# Nanobody design against a bacterial glutaredoxin

Target, bacterial glutaredoxin: MQTVTMYTGPFCPYCAMAKRLLHAAGVGHIDEIRVDASPEAFAEMQQLSGQRSVPQIFIGETHVGGFTDLYRLQQEGGLDGLLNP

Starting nanobody (VHH), numbered sequentially: EVQLVESGGGLVQPGGSLRLSCAASGFKFFDYWISWVRQAPGKGLEWIGRILISGRTIYNPSLKSLVTISRDNSKNTLYLQMNSLRAEDTATYYCARLKVKYLYGSGGGGGKTYWGQGTTVTVSS

Predicted structure:
């Protein structure tokens, strides 16, 4: 199973929803990066995703996006194939 | 010109240790995710781990106990420490700046994939 990396922040309901969705899909561990933990973490998210908002979800080297994008991927049936290529 | 150059490979006995280096030029490696990847003879690519811009490391769970990734920002150099080496660890080892694939947009700073030439590690008695 590919690694899952998620940039998160404080008071983030979509971050919680994304974690629940990924756990329900069988992801046991998410490498979580809190963007409030350091300016470097926020800059990293912005550079790699092109976005300033959390969550930002990566599966391996694939940028999925935020929660809405993750939900779209699940609804389209593509999530399992990305997790287990 | 972006370049990645691995070094430190060679012959090592089972149970031994080895530290590989990846010297980067043409970019600041601490501005990108940089990965170690290996390819055993006749096998596909196996991802070892990556170092994030923040300096945090993420590992392939099956290899996590055998390897440590670190960096020296002043030398623009990434390291792979390998311990308790076994014959199945015989491979060519690459450092890479892997392209980020964007499902729903054009993304940020993922860029192109760049590979080094590789350094060969042979574990044999």
């Amino acid at each position: 199973m590919q690694t899952v990396t998620m940039y998160t922040g404080p008071f983030c309901p979509y971050c919680a929803m994304a974690k629940r969705l990924l756990h329900a899909a069988g992801v046991g561990h998410i490498d979580e990066i809190r963007v409030d933990a350091s300016p470097e973490a926020f800059a990293e998210m912005q550079q790699l995703s092109g976005q300033r908002s959390v969550p930002q979800i990566f599966i391996g080297e694939t940028h999925v996006g935020g929660f809405t994008d993750l939900y779209r991927l699940q609804q389209e049936g593509g999530l399992d194939g990305l997790l287990n290529p | 010109e972006v370049q990645l150059v691995e070094s430190g490979g060679g012959l090592v006995q089972p149970g031994g240790s080895l530290r590989l280096s990846c010297a980067a030029s043409g970019f600041k490696f601490f501005d990108y995710w940089i990965s170690w990847v290996r390819q055993a003879p006749g096998k596909g690519l196996e991802w070892i781990g990556r170092i994030l811009i923040s300096g945090r490391t993420i590992y392939n769970p099956s290899l996590k106990s055998l390897v440590t990734i670190s960096r020296d920002n002043s030398k623009n150099t990434l390291y792979l420490q390998m311990n308790s080496l076994r014959a199945e660890d015989t491979a060519t080892y690459y450092c890479a700046r892997l392209k980020v694939k964007y499902l729903y947009g054009s993304g940020g700073g993922g860029g192109k994939t760049y590979w080094g030439q590789g350094t060969t590690v042979t574990v044999s008695s």

All structures and binding effects described here were predicted by computation, and none was measured experimentally.

## 1. V100I

With V100I in CDR3, the variant ranked far higher than the starting design. Both valine and isoleucine rested against F58, on a target strand. Isoleucine is one carbon larger and probably filled the space beside this hydrophobic ring more completely. The variant became the reference, the design on which further edits were made and judged.

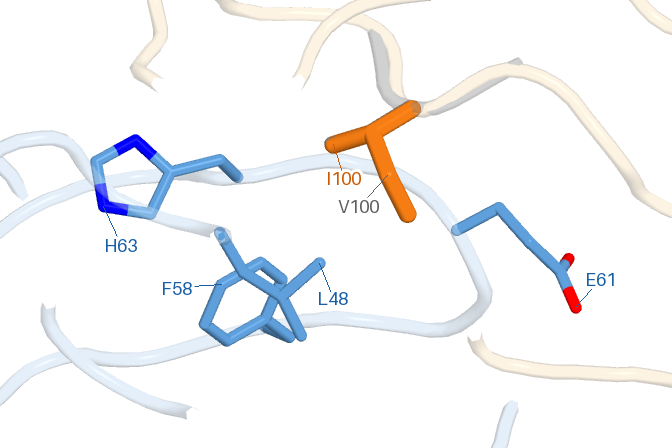
V100I near target L48, F58, E61 and H63, with the old side chain gray, the new one orange and target residues blue. The close-ups each come from a single predicted structure, whose polar contacts are dashed; the discussion ignores those that don't recur across predictions.

## 2. F30G, W33F and I53F

Combining F30G and W33F in CDR1 with I53F in CDR2 was expected to reduce affinity greatly. W33 had spanned target L48 and F58, whereas the smaller F33 reached only L48. F53 lost the backbone hydrogen bond to target E44 and traded L48 for Q47, while position 30 made no steady contact either way. Binder I100 also left target F58, suggesting poorer coverage of the hydrophobic patch.

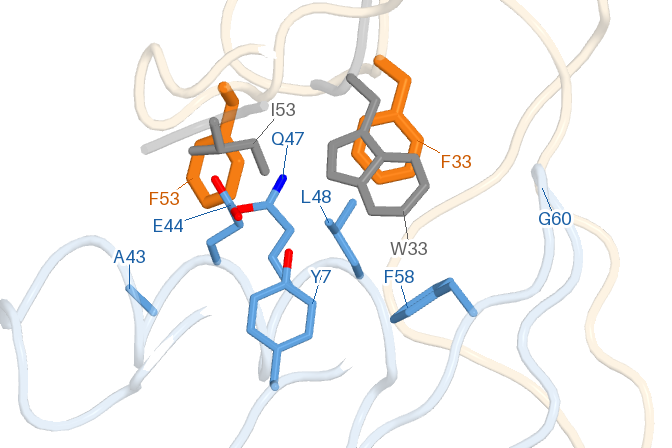
I53F and W33F with target E44, Q47, L48 and F58.

## 3. K99R

The CDR3 edit K99R ranked lower than the reference. Lysine and arginine are both positively charged, and each only grazed target E61, so the contacts did not explain the decline.

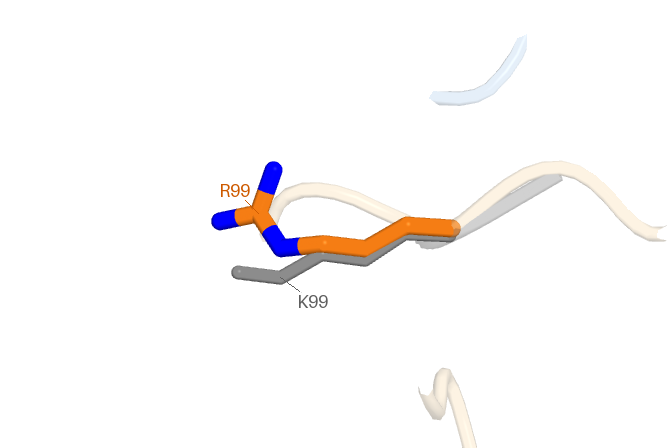
K99R, with no target residue close enough to be drawn.

## 4. Y102R

The nanobody carrying Y102R in CDR3 was predicted to bind more weakly. Arginine kept the hydrogen bond to the backbone of target L48 and the contact with H63, and added S49. Elsewhere, binder I53 lost target L48 and binder Y104 lost target L73. The rigid aromatic ring may have supported the surrounding interface better than a flexible, charged chain.

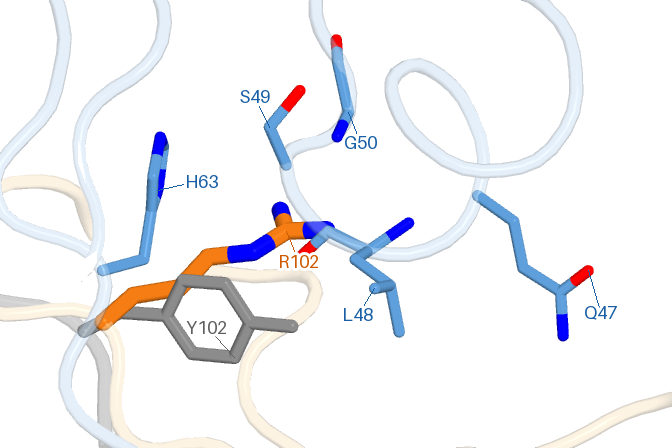
Y102R beside target L48, S49 and H63.

## 5. F29L and S54T

The modelled interface improved with F29L in CDR1 and S54T in CDR2. Threonine retained serine's backbone hydrogen bond to target E44 and also settled against E40 and E44 on the helix, plausibly through its extra methyl group. Position 29 had no lasting target contact before or after, but it could have influenced loop shape, so neither edit could be credited alone. Both entered the reference.

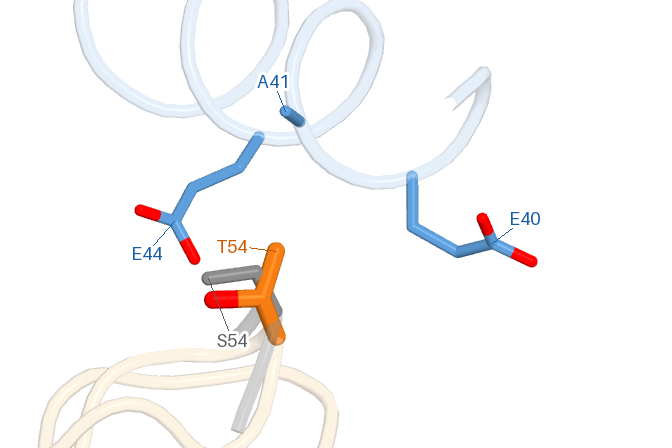
S54T beside target E40, A41 and E44.

## 6. W33F and G108A

Pairing W33F in CDR1 with G108A in CDR3 made the modelled interface deteriorate sharply. A108 gained a backbone-to-backbone hydrogen bond with target Q47, where glycine had only skimmed the surface. However, F33 again failed to reach target F58, and binder I53 and Y104 lost target L48 and L73, respectively. The repeated pattern suggested a need for tryptophan's larger ring system, although W33F was never tested alone.

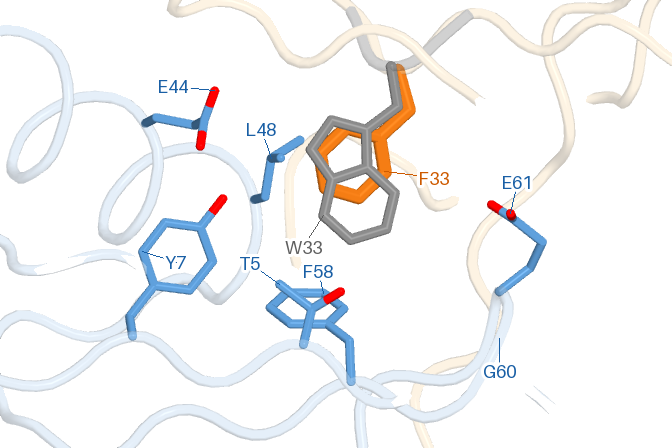
W33F among target Y7, L48, F58 and E61.

## 7. T54Y

T54Y in CDR2 left predicted affinity about unchanged. Tyrosine preserved the contacts with target E40 and E44, including the backbone hydrogen bond, and extended to I33 and A41. Binder W33 gained a hydrogen bond to target E44, while binder I58 lost target T3. The site evidently had room for a ring, but broader contact brought no net benefit, and T54 stayed.

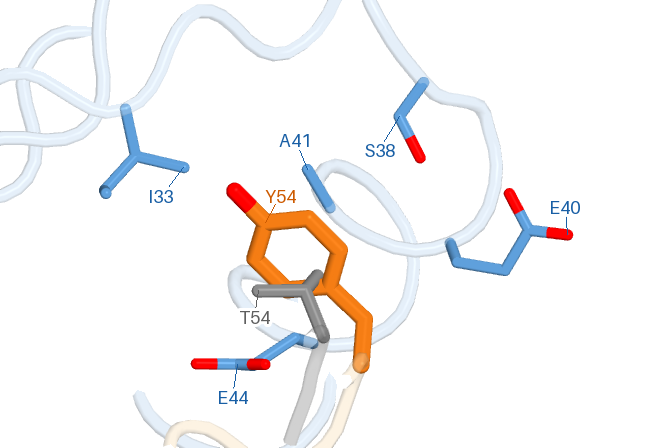
T54Y with target I33, E40, A41 and E44.

## 8. L98S and Y104R

The variant with L98S and Y104R, both in CDR3, ranked far lower. S98 stayed against target E61 and added a hydrogen bond to it. Y104 had lain along the target helix at D69, R72 and L73 and hydrogen-bonded to E76, but arginine gave all this up and merely brushed Q51. That loss was the likelier cause, perhaps reflecting repulsion from target R72.

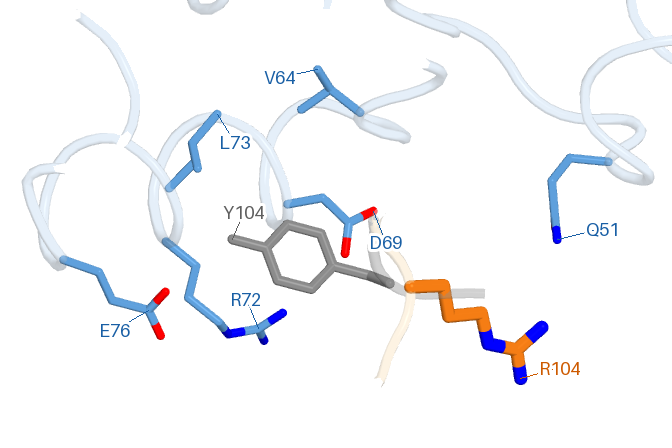
Y104R with target Q51, D69, R72, L73 and E76.

## 9. F30S, D31L and G107L

F30S and D31L in CDR1, together with G107L in CDR3, ranked about level with the reference and were not adopted. Binder position 31 bonded to target Q47 through its backbone, which probably explained why leucine could replace aspartate. Position 30 still made no steady contact, and L107, like glycine, scarcely met target S49 and G50.

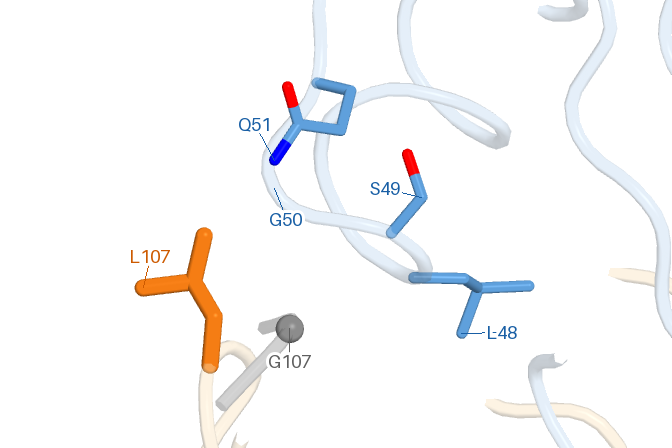
G107L near target L48, S49, G50 and Q51.

## 10. S35F and I53L

S35F in CDR1 and I53L in CDR2 were together expected to reduce affinity severely. Previously, S35 had just reached target E61, and I53 had fitted against target E44 and L48. The variant could not be placed reliably on the target, leaving its contacts unknown. Crowding by phenylalanine and leucine's different branching were both possible causes.

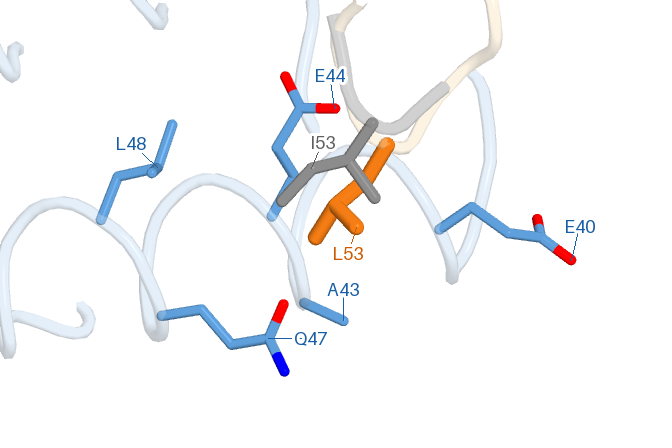
I53L with target E44, Q47 and L48.

## 11. T57A, L98F and G107L

Predicted binding held roughly steady with T57A in CDR2 plus L98F and G107L in CDR3. Position 57 engaged no target residue consistently, F98 met target E61 as leucine had, and L107 now leaned on target S49. Binder I58 and L103 lost target T3 and T62, respectively. The added bulk seemed tolerated without being useful, and the reference was kept.

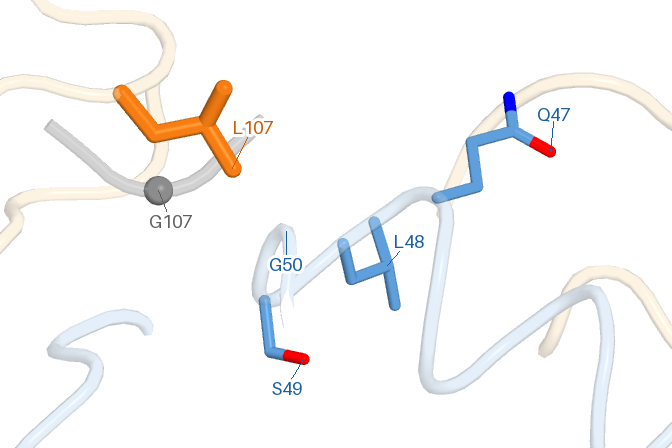
G107L beside target Q47, L48, S49 and G50.

## 12. R50F, I53A and K101R

With R50F and I53A in CDR2 and K101R in CDR3, the nanobody was predicted to bind much more weakly. Uncharged F50 lost arginine's salt bridge to target E61 and its hydrogen bond to T3. The short A53 no longer reached target L48, and binder T54 lost its backbone bond to target E44. R101 kept its backbone pairing with target E61 and H63 and added a hydrogen bond to T62, but this and other new bonds apparently could not compensate.

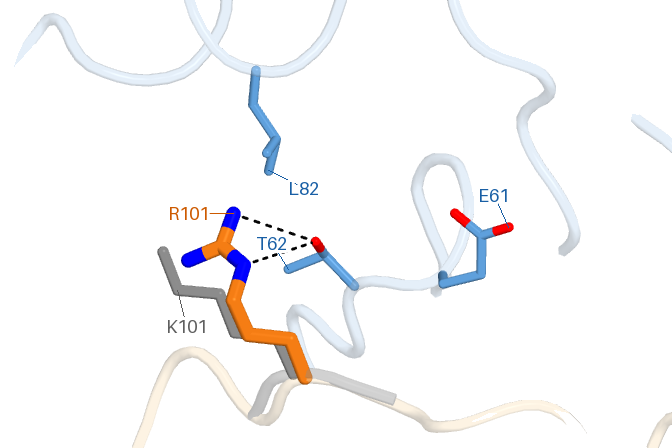
K101R with target E61, T62 and L82.

## 13. F30S, L103V and T113S

F30S in CDR1, combined with L103V and T113S in CDR3, was expected to enhance affinity. V103 kept the backbone pairing with target H63 and the contact with V64, while giving up T62 and L73. Positions 30 and 113 had no steady target contacts before or after. Elsewhere, binder Y102 gained packing against target L48, and binder G108 formed a backbone-to-backbone hydrogen bond with target Q47.

Valine favors extended strand geometry and may have helped CDR3 settle, although its contribution was not isolated. All three edits were carried forward.

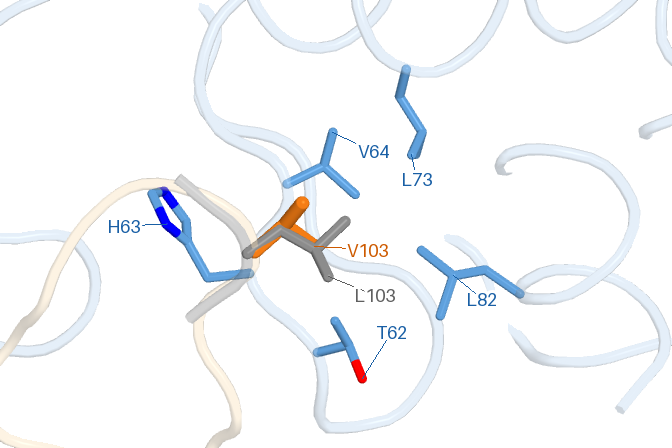
L103V near target T62, H63, V64 and L73.

## 14. Y102F, Y104F and G107R

The modelled interface deteriorated with the CDR3 edits Y102F, Y104F and G107R. Both rings stayed on the target, but F102 lost the hydrogen bond to the backbone of target L48, and F104 lost those to target E76 and the L73 backbone. R107 found no stable partner, and binder G108 lost its bond to target Q47. The missing tyrosine hydroxyls offered a plausible explanation, though G107R could have contributed.

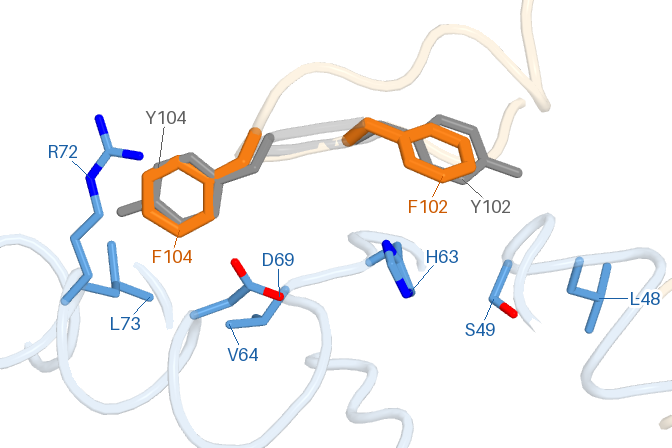
Y104F and Y102F with target L48, H63, D69, R72 and L73.

## 15. W33M, R56V and I100D

A variant with one edit in each CDR, W33M, R56V and I100D, ranked far lower. In the reference, W33 and I100 both covered target L48 and F58, while R56 formed a salt bridge with target D31 and a hydrogen bond to the E32 backbone. No dependable binding geometry emerged for the variant. Placing a carboxylate at a hydrophobic patch was probably costly, as removing the indole and the salt bridge may also have been.

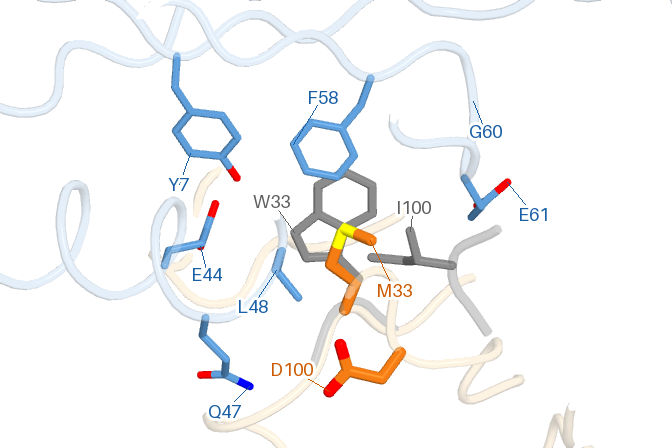
W33M and I100D near target L48 and F58, with the variant laid onto the reference pose.

## 16. S35T, G107N and G108F

S35T in CDR1 with G107N and G108F in CDR3 gave much weaker predicted binding. T35 gained a hydrogen bond to target E61, and N107 made no persistent contact. F108 spread across target Q47 to G50 but lost glycine's backbone bond to Q47. CDR2 lost contacts too, including the salt bridge from binder R56 to target D31, so the bulky ring may have shifted the whole nanobody.

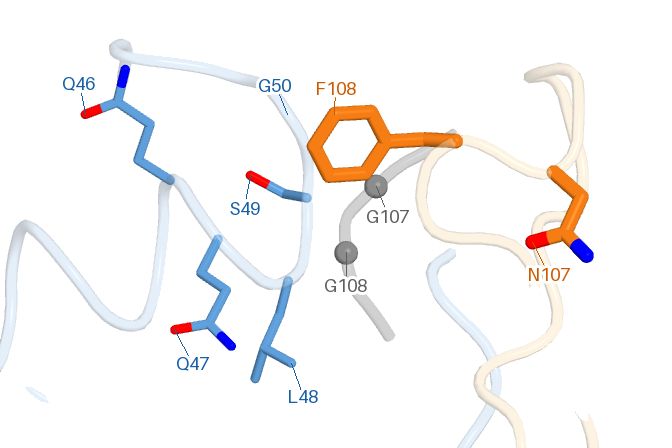
G108F and G107N near target Q46 to G50, with the old binder laid onto the new pose.

## 17. I53R and Y104F

Together, I53R in CDR2 and Y104F in CDR3 ranked lower than the reference. R53 kept the backbone bond to target E44 and gained a hydrogen bond to Q47, but left L48, as did the side chains of binder I100 and Y102. F104 again lacked the hydrogen bonds to target L73 and E76. The new polar contact seemed a poor exchange for these losses.

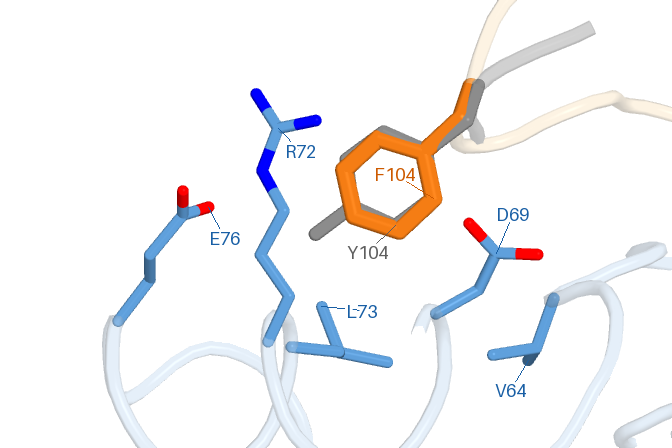
Y104F beside target D69, R72, L73 and E76.

## 18. W33Y, R50L and K101R

The modelled interface deteriorated greatly with W33Y in CDR1, R50L in CDR2 and K101R in CDR3. All three original residues had contacted target E61, and W33 had also covered L48 and F58. The variant's placement was too uncertain to assign contacts. Leucine cannot form R50's salt bridge and tyrosine is smaller than tryptophan, making those edits likelier causes than the conservative K101R.

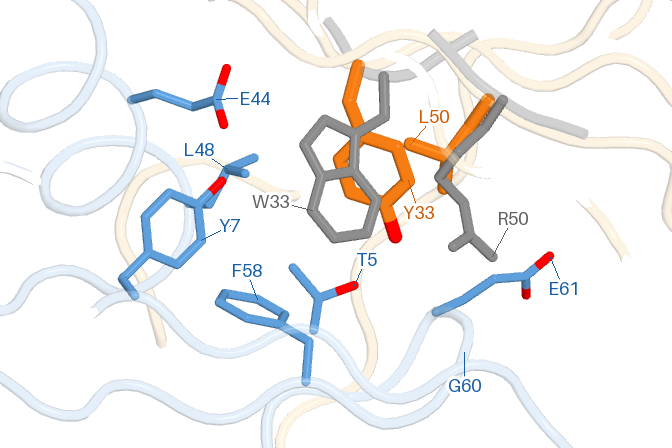
W33Y and R50L with target Y7, L48, F58 and E61.

## What this target wants from a binder

Variant 13 was the best design overall and ranked far higher than the start. It carried F29L, F30S, S54T, V100I, L103V and T113S.

Final sequence: EVQLVESGGGLVQPGGSLRLSCAASGFKLSDYWISWVRQAPGKGLEWIGRILITGRTIYNPSLKSLVTISRDNSKNTLYLQMNSLRAEDTATYYCARLKIKYVYGSGGGGGKSYWGQGTTVTVSS

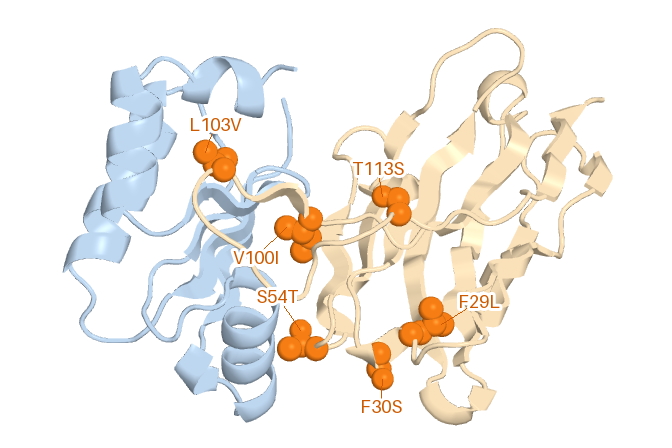
The final complex, with the target pale blue, the binder pale orange and side chains that differ from the start as orange spheres.

The predictions favored hydrophobic coverage of target L48 and F58 by binder W33 and I100, with I53 also covering L48. Isoleucine at 100 had the clearest support, since that edit alone gave a large gain. Around this patch, they favored arginines at binder positions 50 and 56, opposite target E61 and D31, though these preferences were inferred from combined edits.

In CDR3, the preferred design paired the backbones of K101 and V103 with target E61 and H63. Tyrosines at 102 and 104 supplied both ring packing and hydrogen bonds, and G108 bonded to the backbone of target Q47. In CDR2, threonine or tyrosine at 54 suited the target helix about equally.

The predictions argued against variants that shrank W33, removed R50's charge, put charged residues at 53, 100, 102 or 104, stripped the hydroxyls from Y102 and Y104, or placed large rings at 35 or 108. They also disfavored K99R, for no evident reason. New contacts at the margins generally did not make up for disturbing the hydrophobic center or its polar anchors.